Interviewer: The target is the cell shape determination protein CcmA, from Eubacteriales.

Target sequence: MDKKFFQSEKFNDMQNDEIYGYLESSDDLLIRGEINGDVFCRGTVYCSGTITGNIRANQVQLYHSHVTGDITCRKIYTDDVSDVQGFIIAESGSVCCRVGGEITITGTPSLSFNQK

Starting minibinder: HSKEKQRKKKVVEVDLPIVSADGKKIIKKHFIIELDIEYDPEKGNLTAKMKIKVKGSNINIDDMAKVVYEYIKKKLKKALDKGAKTVEEIVEEL

The two are predicted to dock like this:
Amino acid sequence: MDKKFFQSEKFNDMQNDEIYGYLESSDDLLIRGEINGDVFCRGTVYCSGTITGNIRANQVQLYHSHVTGDITCRKIYTDDVSDVQGFIIAESGSVCCRVGGEITITGTPSLSFNQK
Amino acid sequence: HSKEKQRKKKVVEVDLPIVSADGKKIIKKHFIIELDIEYDPEKGNLTAKMKIKVKGSNINIDDMAKVVYEYIKKKLKKALDKGAKTVEEIVEEL
Repeated sequence: MDKKFFQSEKFNDMQNDEIYGYLESSDDLLIRGEINGDVFCRGTVYCSGTITGNIRANQVQLYHSHVTGDITCRKIYTDDVSDVQGFIIAESGSVCCRVGGEITITGTPSLSFNQK
Repeated sequence: HSKEKQRKKKVVEVDLPIVSADGKKIIKKHFIIELDIEYDPEKGNLTAKMKIKVKGSNINIDDMAKVVYEYIKKKLKKALDKGAKTVEEIVEEL
């Protein structure tokens, strides 16, 4: 269900905020402004602004946004006009934008063979 | 208990065609695949864990992982079908 964004009392809207240093949240974040530092989110980061730093989250969604650092998450989605300058580590998702670093996939299942 | 499973790490670099994230075209990507292989030749059991690295854009991670998974699966199966006796022989197929 994708209604969490509109129904969460803990939803944080960062539209006009400039944050320096470390931003940490247990709840989903909506970032439309500028973050000058790292972001740690236990939920989903919905970003349409600029993050000058690294992101660590369960899910990251980038829309018309710019990330200068690295992204580590389980699931990532981007549009084709965003950009990520660092690397991305993810289990699943879709990266339509330019990425400066490597994309590392961590959710690949192991292969097993038994000849008997 | 006298024999332990053989274990070897291997890095495979390969160009593979994948469907673009928007689904509109086939694009060729260069993959760096880090494999951690365990082989028990006595029982014929082989396992491999993968870490997949790629550069560029327009990537559906799930589709890409599936393409790499099938590529490696085919190579490892071929090594087993040839009767590999050591993990080194397994890796030679990669």

Designer: All structures and changes in binding discussed here are computed predictions, not measurements.

Interviewer: The first design is A48Y. What does the binder's alanine touch, and how does tyrosine fare?

Designer: A48, in binder strand 3, shares a backbone hydrogen bond with target L111. The mutation ranks worse than the start, which remains the reference, meaning the best design so far. Tyrosine keeps the bond and rests against target L111 and F113, but binder M50, I52 and Y69 lose contact with target L111, T108 and P109, respectively. The ring probably displaces its neighbours.

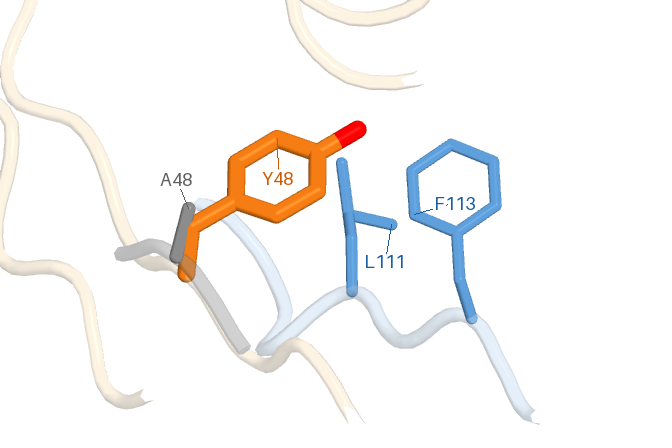
A48Y beside target L111 and F113, with the old side chain gray, the new one orange and target residues blue. The close-ups each come from a single predicted structure, whose polar contacts are dashed; some don't hold up in repeat predictions, and the text doesn't count them.

Interviewer: What about S57K?

Designer: S57 sits in a binder loop and only grazes target V95, C96, C97 and R98. Lysine ranks far better, and this design becomes the reference. Its own contacts stay just as faint. Elsewhere, binder I59 now meets target I103 and binder Y69 meets target T108, while binder K51 leaves target T104. The benefit may be indirect, through how the loop settles.

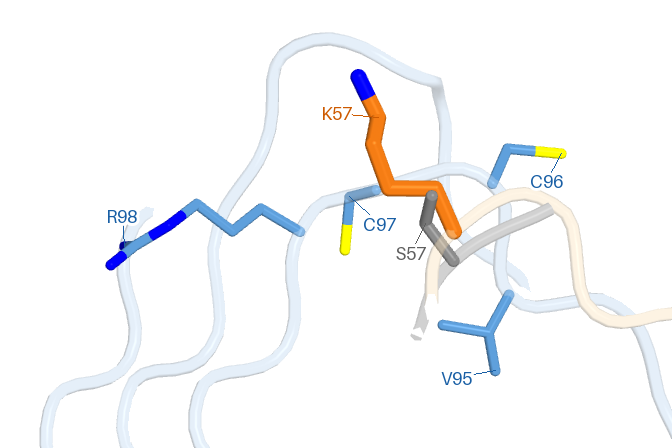
S57K with target V95, C96, C97 and R98.

Interviewer: And N58G, next door?

Designer: Binder N58 makes a main-chain hydrogen bond with target V95. Glycine comes out behind in the prediction. The bond survives, so the contacts don't explain the drop. Glycine allows more backbone conformations, which might leave the loop less firmly shaped.

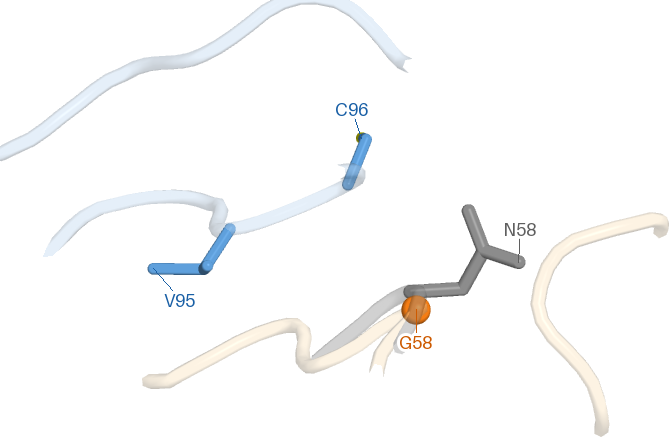
N58G near target V95 and C96.

Interviewer: K57E reverses a charge. How does it compare?

Designer: The reference's K57 lies loosely along target V95 through R98. Glutamate is inferior by the score, so lysine stays. E57 does lie against target R98 and forms a salt bridge with it, so the contacts alone would mislead. An exposed ion pair may not repay the cost of shedding water.

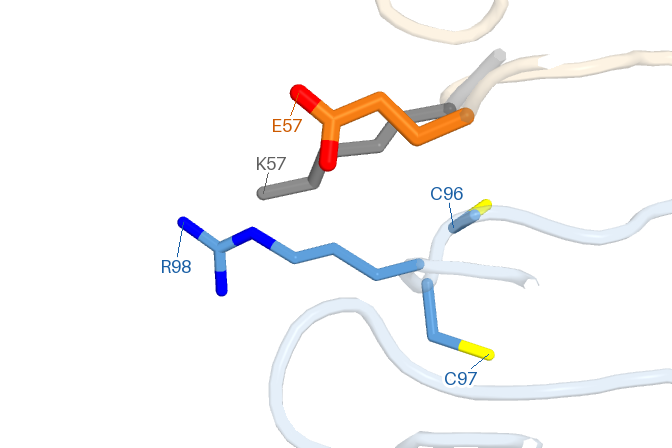
K57E alongside target C96, C97 and R98.

Interviewer: What happens with I59F?

Designer: I59, in the same binder loop, bonds to the backbone of target V95 and leans on target I103. Phenylalanine ranks far lower. It keeps both interactions and adds packing against V95, while binder K53 gains a salt bridge with target E102 and binder K57 reaches target C96. Those gains don't account for the result; perhaps a broad, flat ring fits less comfortably than branched isoleucine.

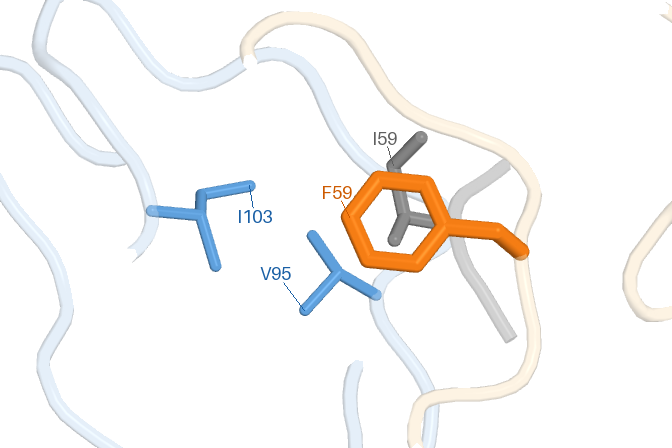
I59F with target V95 and I103.

Interviewer: Back on binder strand 3, what does K51W do?

Designer: In the reference, K51 just brushes target T104 and I105. Tryptophan ranks about level and is not carried forward. It contacts target T106, and binder I61 picks up target I103. The position seems to have room for a large side chain without rewarding it.

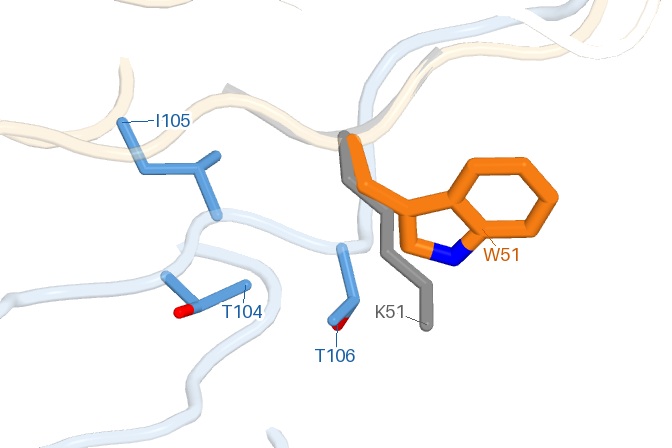
K51W beside target T104, I105 and T106.

Interviewer: And V54A, further along that strand?

Designer: Binder V54 pairs with target I103 through a backbone hydrogen bond. With alanine, the design is far less likely to bind, by the model. The bond remains, and binder K51 regains target T104, so no lost contact explains it. Valine's branched side chain favors strand geometry and fills more space, and either property could be supporting this end of the pairing.

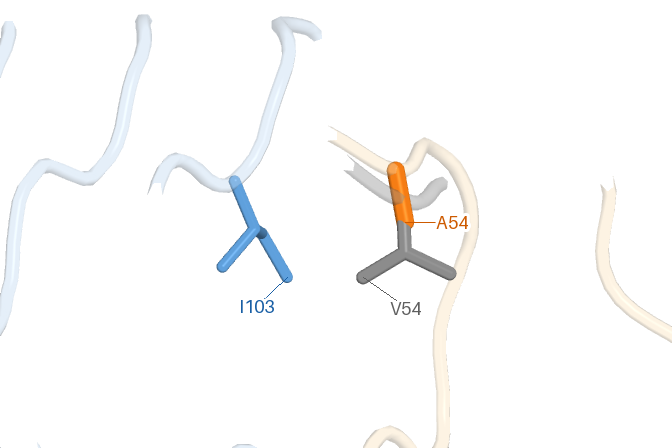
V54A next to target I103.

Interviewer: How does I59Y fare?

Designer: Binder I59 again starts with its backbone bond to target V95 and its side chain against target I103. Tyrosine comes out far behind in the prediction. It preserves both and adds a hydrogen bond, involving backbone, with target S94. With phenylalanine and tyrosine faring alike, I suspect the aromatic shape rather than the hydroxyl.

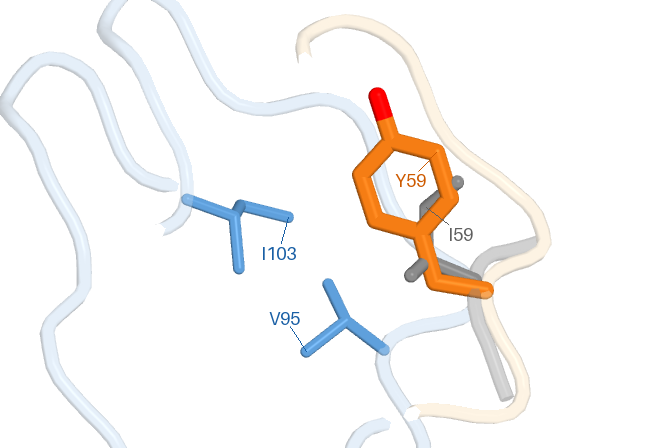
I59Y with target V95 and I103.

Interviewer: M64A shortens a side chain in binder helix 1. What follows?

Designer: M64 rests against target I105. Alanine is superior by the score, so the reference now carries S57K and M64A. A64 hardly reaches I105, but binder A21, K51 and V54 gain contact with target C96, T104 and I103, respectively. Removing the long methionine may let the surrounding surfaces sit closer together.

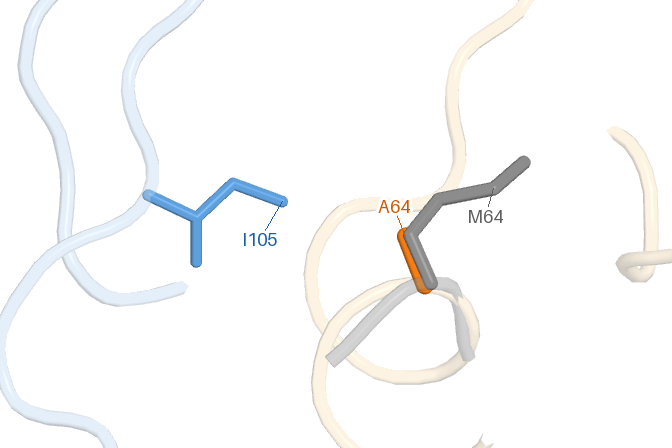
M64A beside target I105.

Interviewer: What does A21W do to that reference?

Designer: A21, in a binder loop, touches target C96. Tryptophan ranks lower. It still touches C96, and binder K57 gains target C97, but binder D62 loses a hydrogen bond to the backbone of target G93. The large ring plausibly shifts how the binder sits along this target loop.

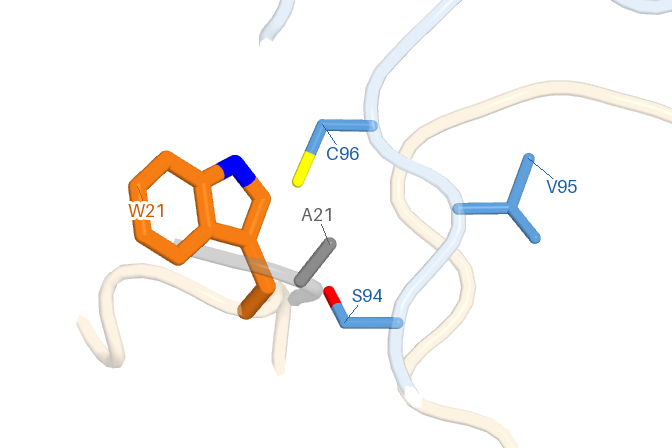
A21W with target S94, V95 and C96.

Interviewer: What about G44L?

Designer: G44, in binder strand 3, forms a backbone hydrogen bond with target Q115. The ranking is essentially unchanged, and glycine stays. Leucine holds the bond and adds packing against Q115. Binder N45 gains a hydrogen bond to the backbone of target F113, while binder I52 loses target T108, so the changes may offset one another.

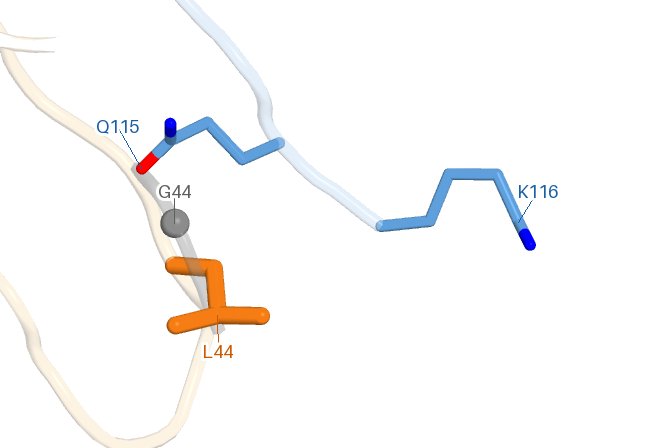
G44L near target Q115 and K116.

Interviewer: How does A48Y behave with S57K and M64A present?

Designer: Binder A48 still has its backbone bond to target L111. The tyrosine design ranks worse than the reference. Its ring again reaches target L111 and F113, but binder M50 and Y69 both lose L111, and binder I52 loses target T108. A similar pattern in both backgrounds supports the idea that the ring competes for space its neighbours already use.

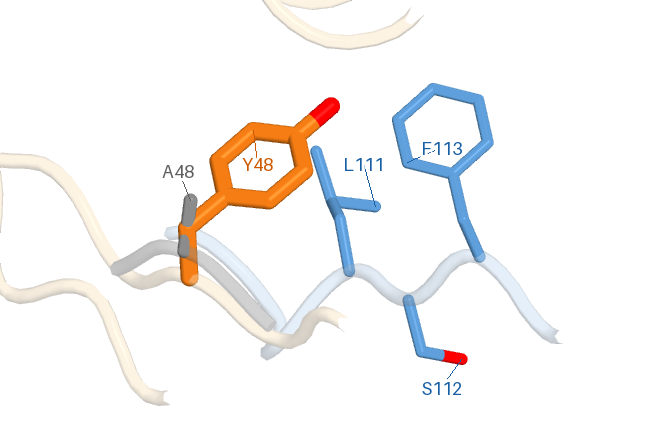
A48Y with target L111, S112 and F113.

Interviewer: And T47P?

Designer: T47, on binder strand 3, lies against target S112. Proline makes the design less likely to bind, by the model. It only skims target L111, the backbone bond between binder L46 and target F113 disappears, and binder I52 leaves target T108. Proline has a constrained backbone and no amide hydrogen, so it probably distorts the strand and weakens the pairing next door.

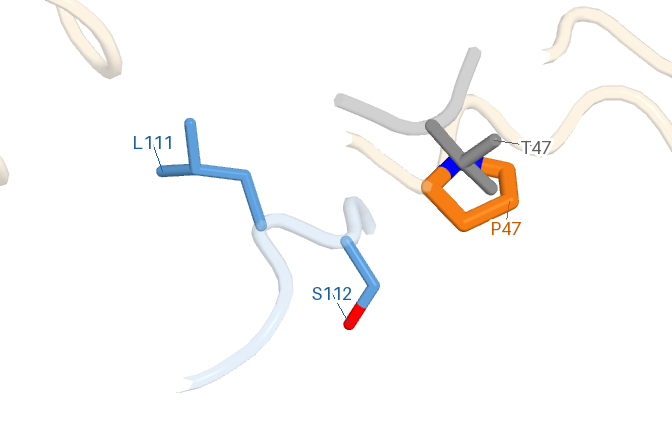
T47P beside target L111 and S112.

Interviewer: What about T47I at the same position?

Designer: This also replaces the threonine touching target S112. It roughly ties with the reference, which is kept. Isoleucine has only glancing contact with target S110, L111 and S112. Like threonine, it branches close to the backbone and suits a strand, suggesting that strand shape matters more here than the S112 contact.

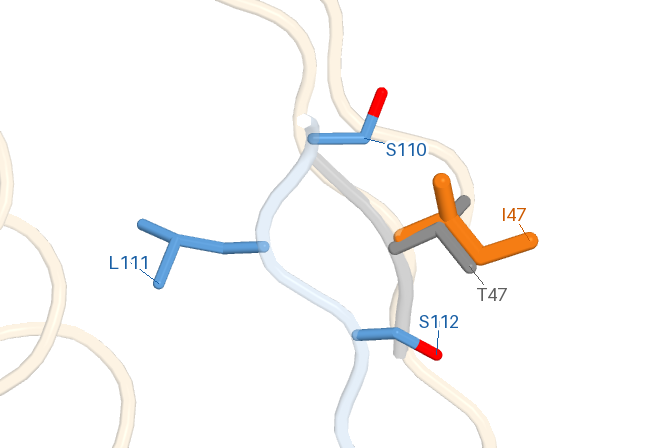
T47I with target S110, L111 and S112.

Interviewer: N45E puts a negative charge on that strand. What is the result?

Designer: Binder N45 makes scant contact with target F113 and N114. Glutamate comes out about even in the prediction and isn't adopted. It stays at the fringe of the same residues, where the charge probably remains in water.

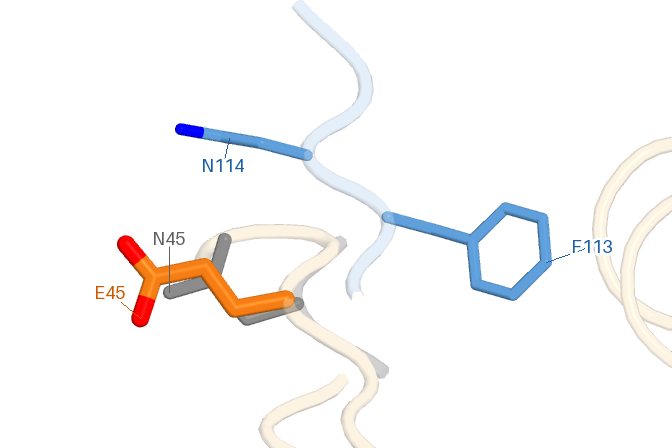
N45E near target F113 and N114.

Interviewer: And a hydrophobic side chain there, N45L?

Designer: The starting point is again binder N45, lightly touching target F113 and N114. Leucine ranks about the same, so asparagine stays. L45 grazes target S112 and F113, and binder I52 loses target T108. Polar, charged and hydrophobic residues all fare similarly, which suggests this side chain contributes little.

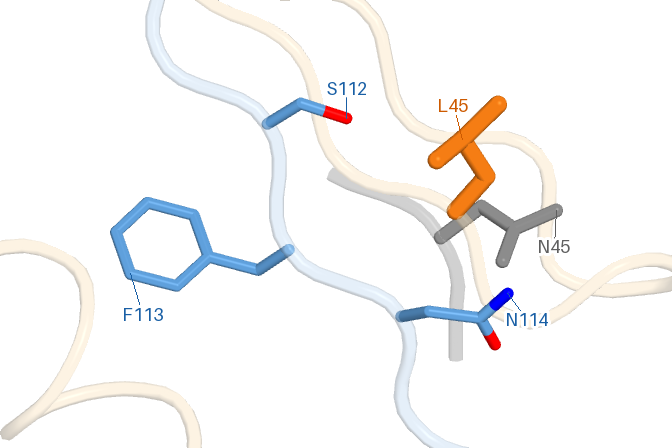
N45L with target S112, F113 and N114.

Interviewer: How does A48S compare?

Designer: Binder A48 contributes its main-chain bond to target L111. Serine is about equal by the score, leaving the reference in place. The bond persists and no other contacts change. Set beside tyrosine, this suggests that size matters more than polarity at this position.

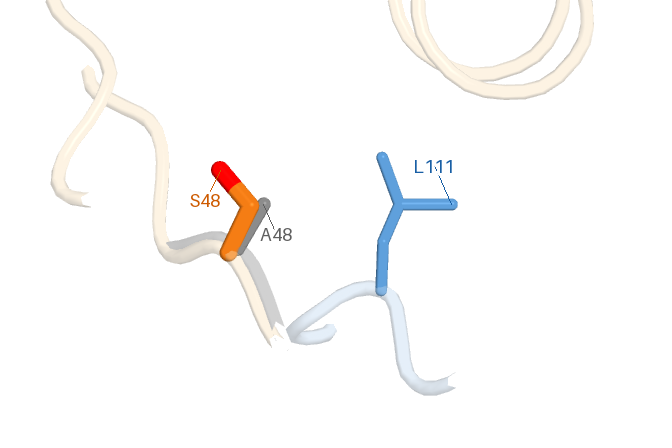
A48S next to target L111.

Interviewer: Which design is best overall?

Designer: The one carrying S57K and M64A. It ranks far better than the start, and its interface is predicted with confidence.

Final sequence: HSKEKQRKKKVVEVDLPIVSADGKKIIKKHFIIELDIEYDPEKGNLTAKMKIKVKGKNINIDDAAKVVYEYIKKKLKKALDKGAKTVEEIVEEL

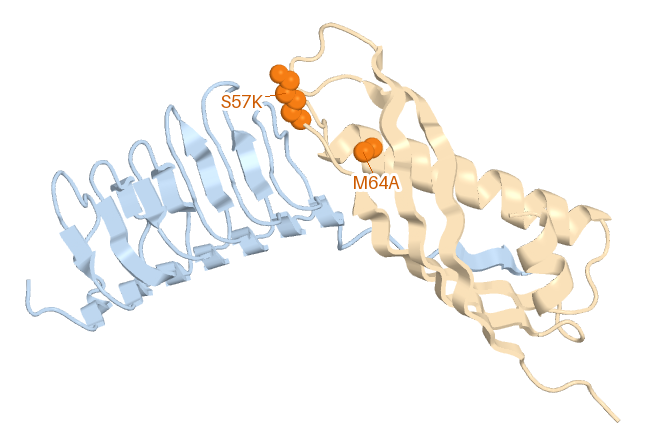
The whole final complex, with the target pale blue, the binder pale orange and the side chains changed by S57K and M64A as orange spheres.

Interviewer: So what does this target want from a binder?

Designer: The predictions favor extensive backbone pairing. Binder G44, L46, A48, I52 and V54 bond to target Q115, F113, L111, I105 and I103, respectively. Binder N58 and I59 continue along target V95, and binder I61 and D62 bond to target G93. Side chains cover the target's hydrophobic residues: binder M50, Y69, I72 and K73 surround L111, binder L46, L76, K77 and L80 gather around F113, and binder I52 and I61 meet I105. Most of these positions are not varied here, so their roles rest on the modelled structure.

Among the binder positions that are varied, the predictions favor branched aliphatic residues, valine at 54 and isoleucine at 59. They also prefer lysine at 57, asparagine over glycine at 58, and small side chains at 21, 48 and 64. Positions 44, 45 and 51 tolerate the mutations tried, and 47 accepts threonine or isoleucine.

They disfavor proline at 47, alanine at 54, glutamate in place of lysine at 57, and the aromatic rings tried at 21, 48 and especially 59. An added contact or salt bridge is no guarantee of a higher rank. Overall, the predictions favor side chains that appear to preserve the paired backbone and leave their neighbours room to reach the target.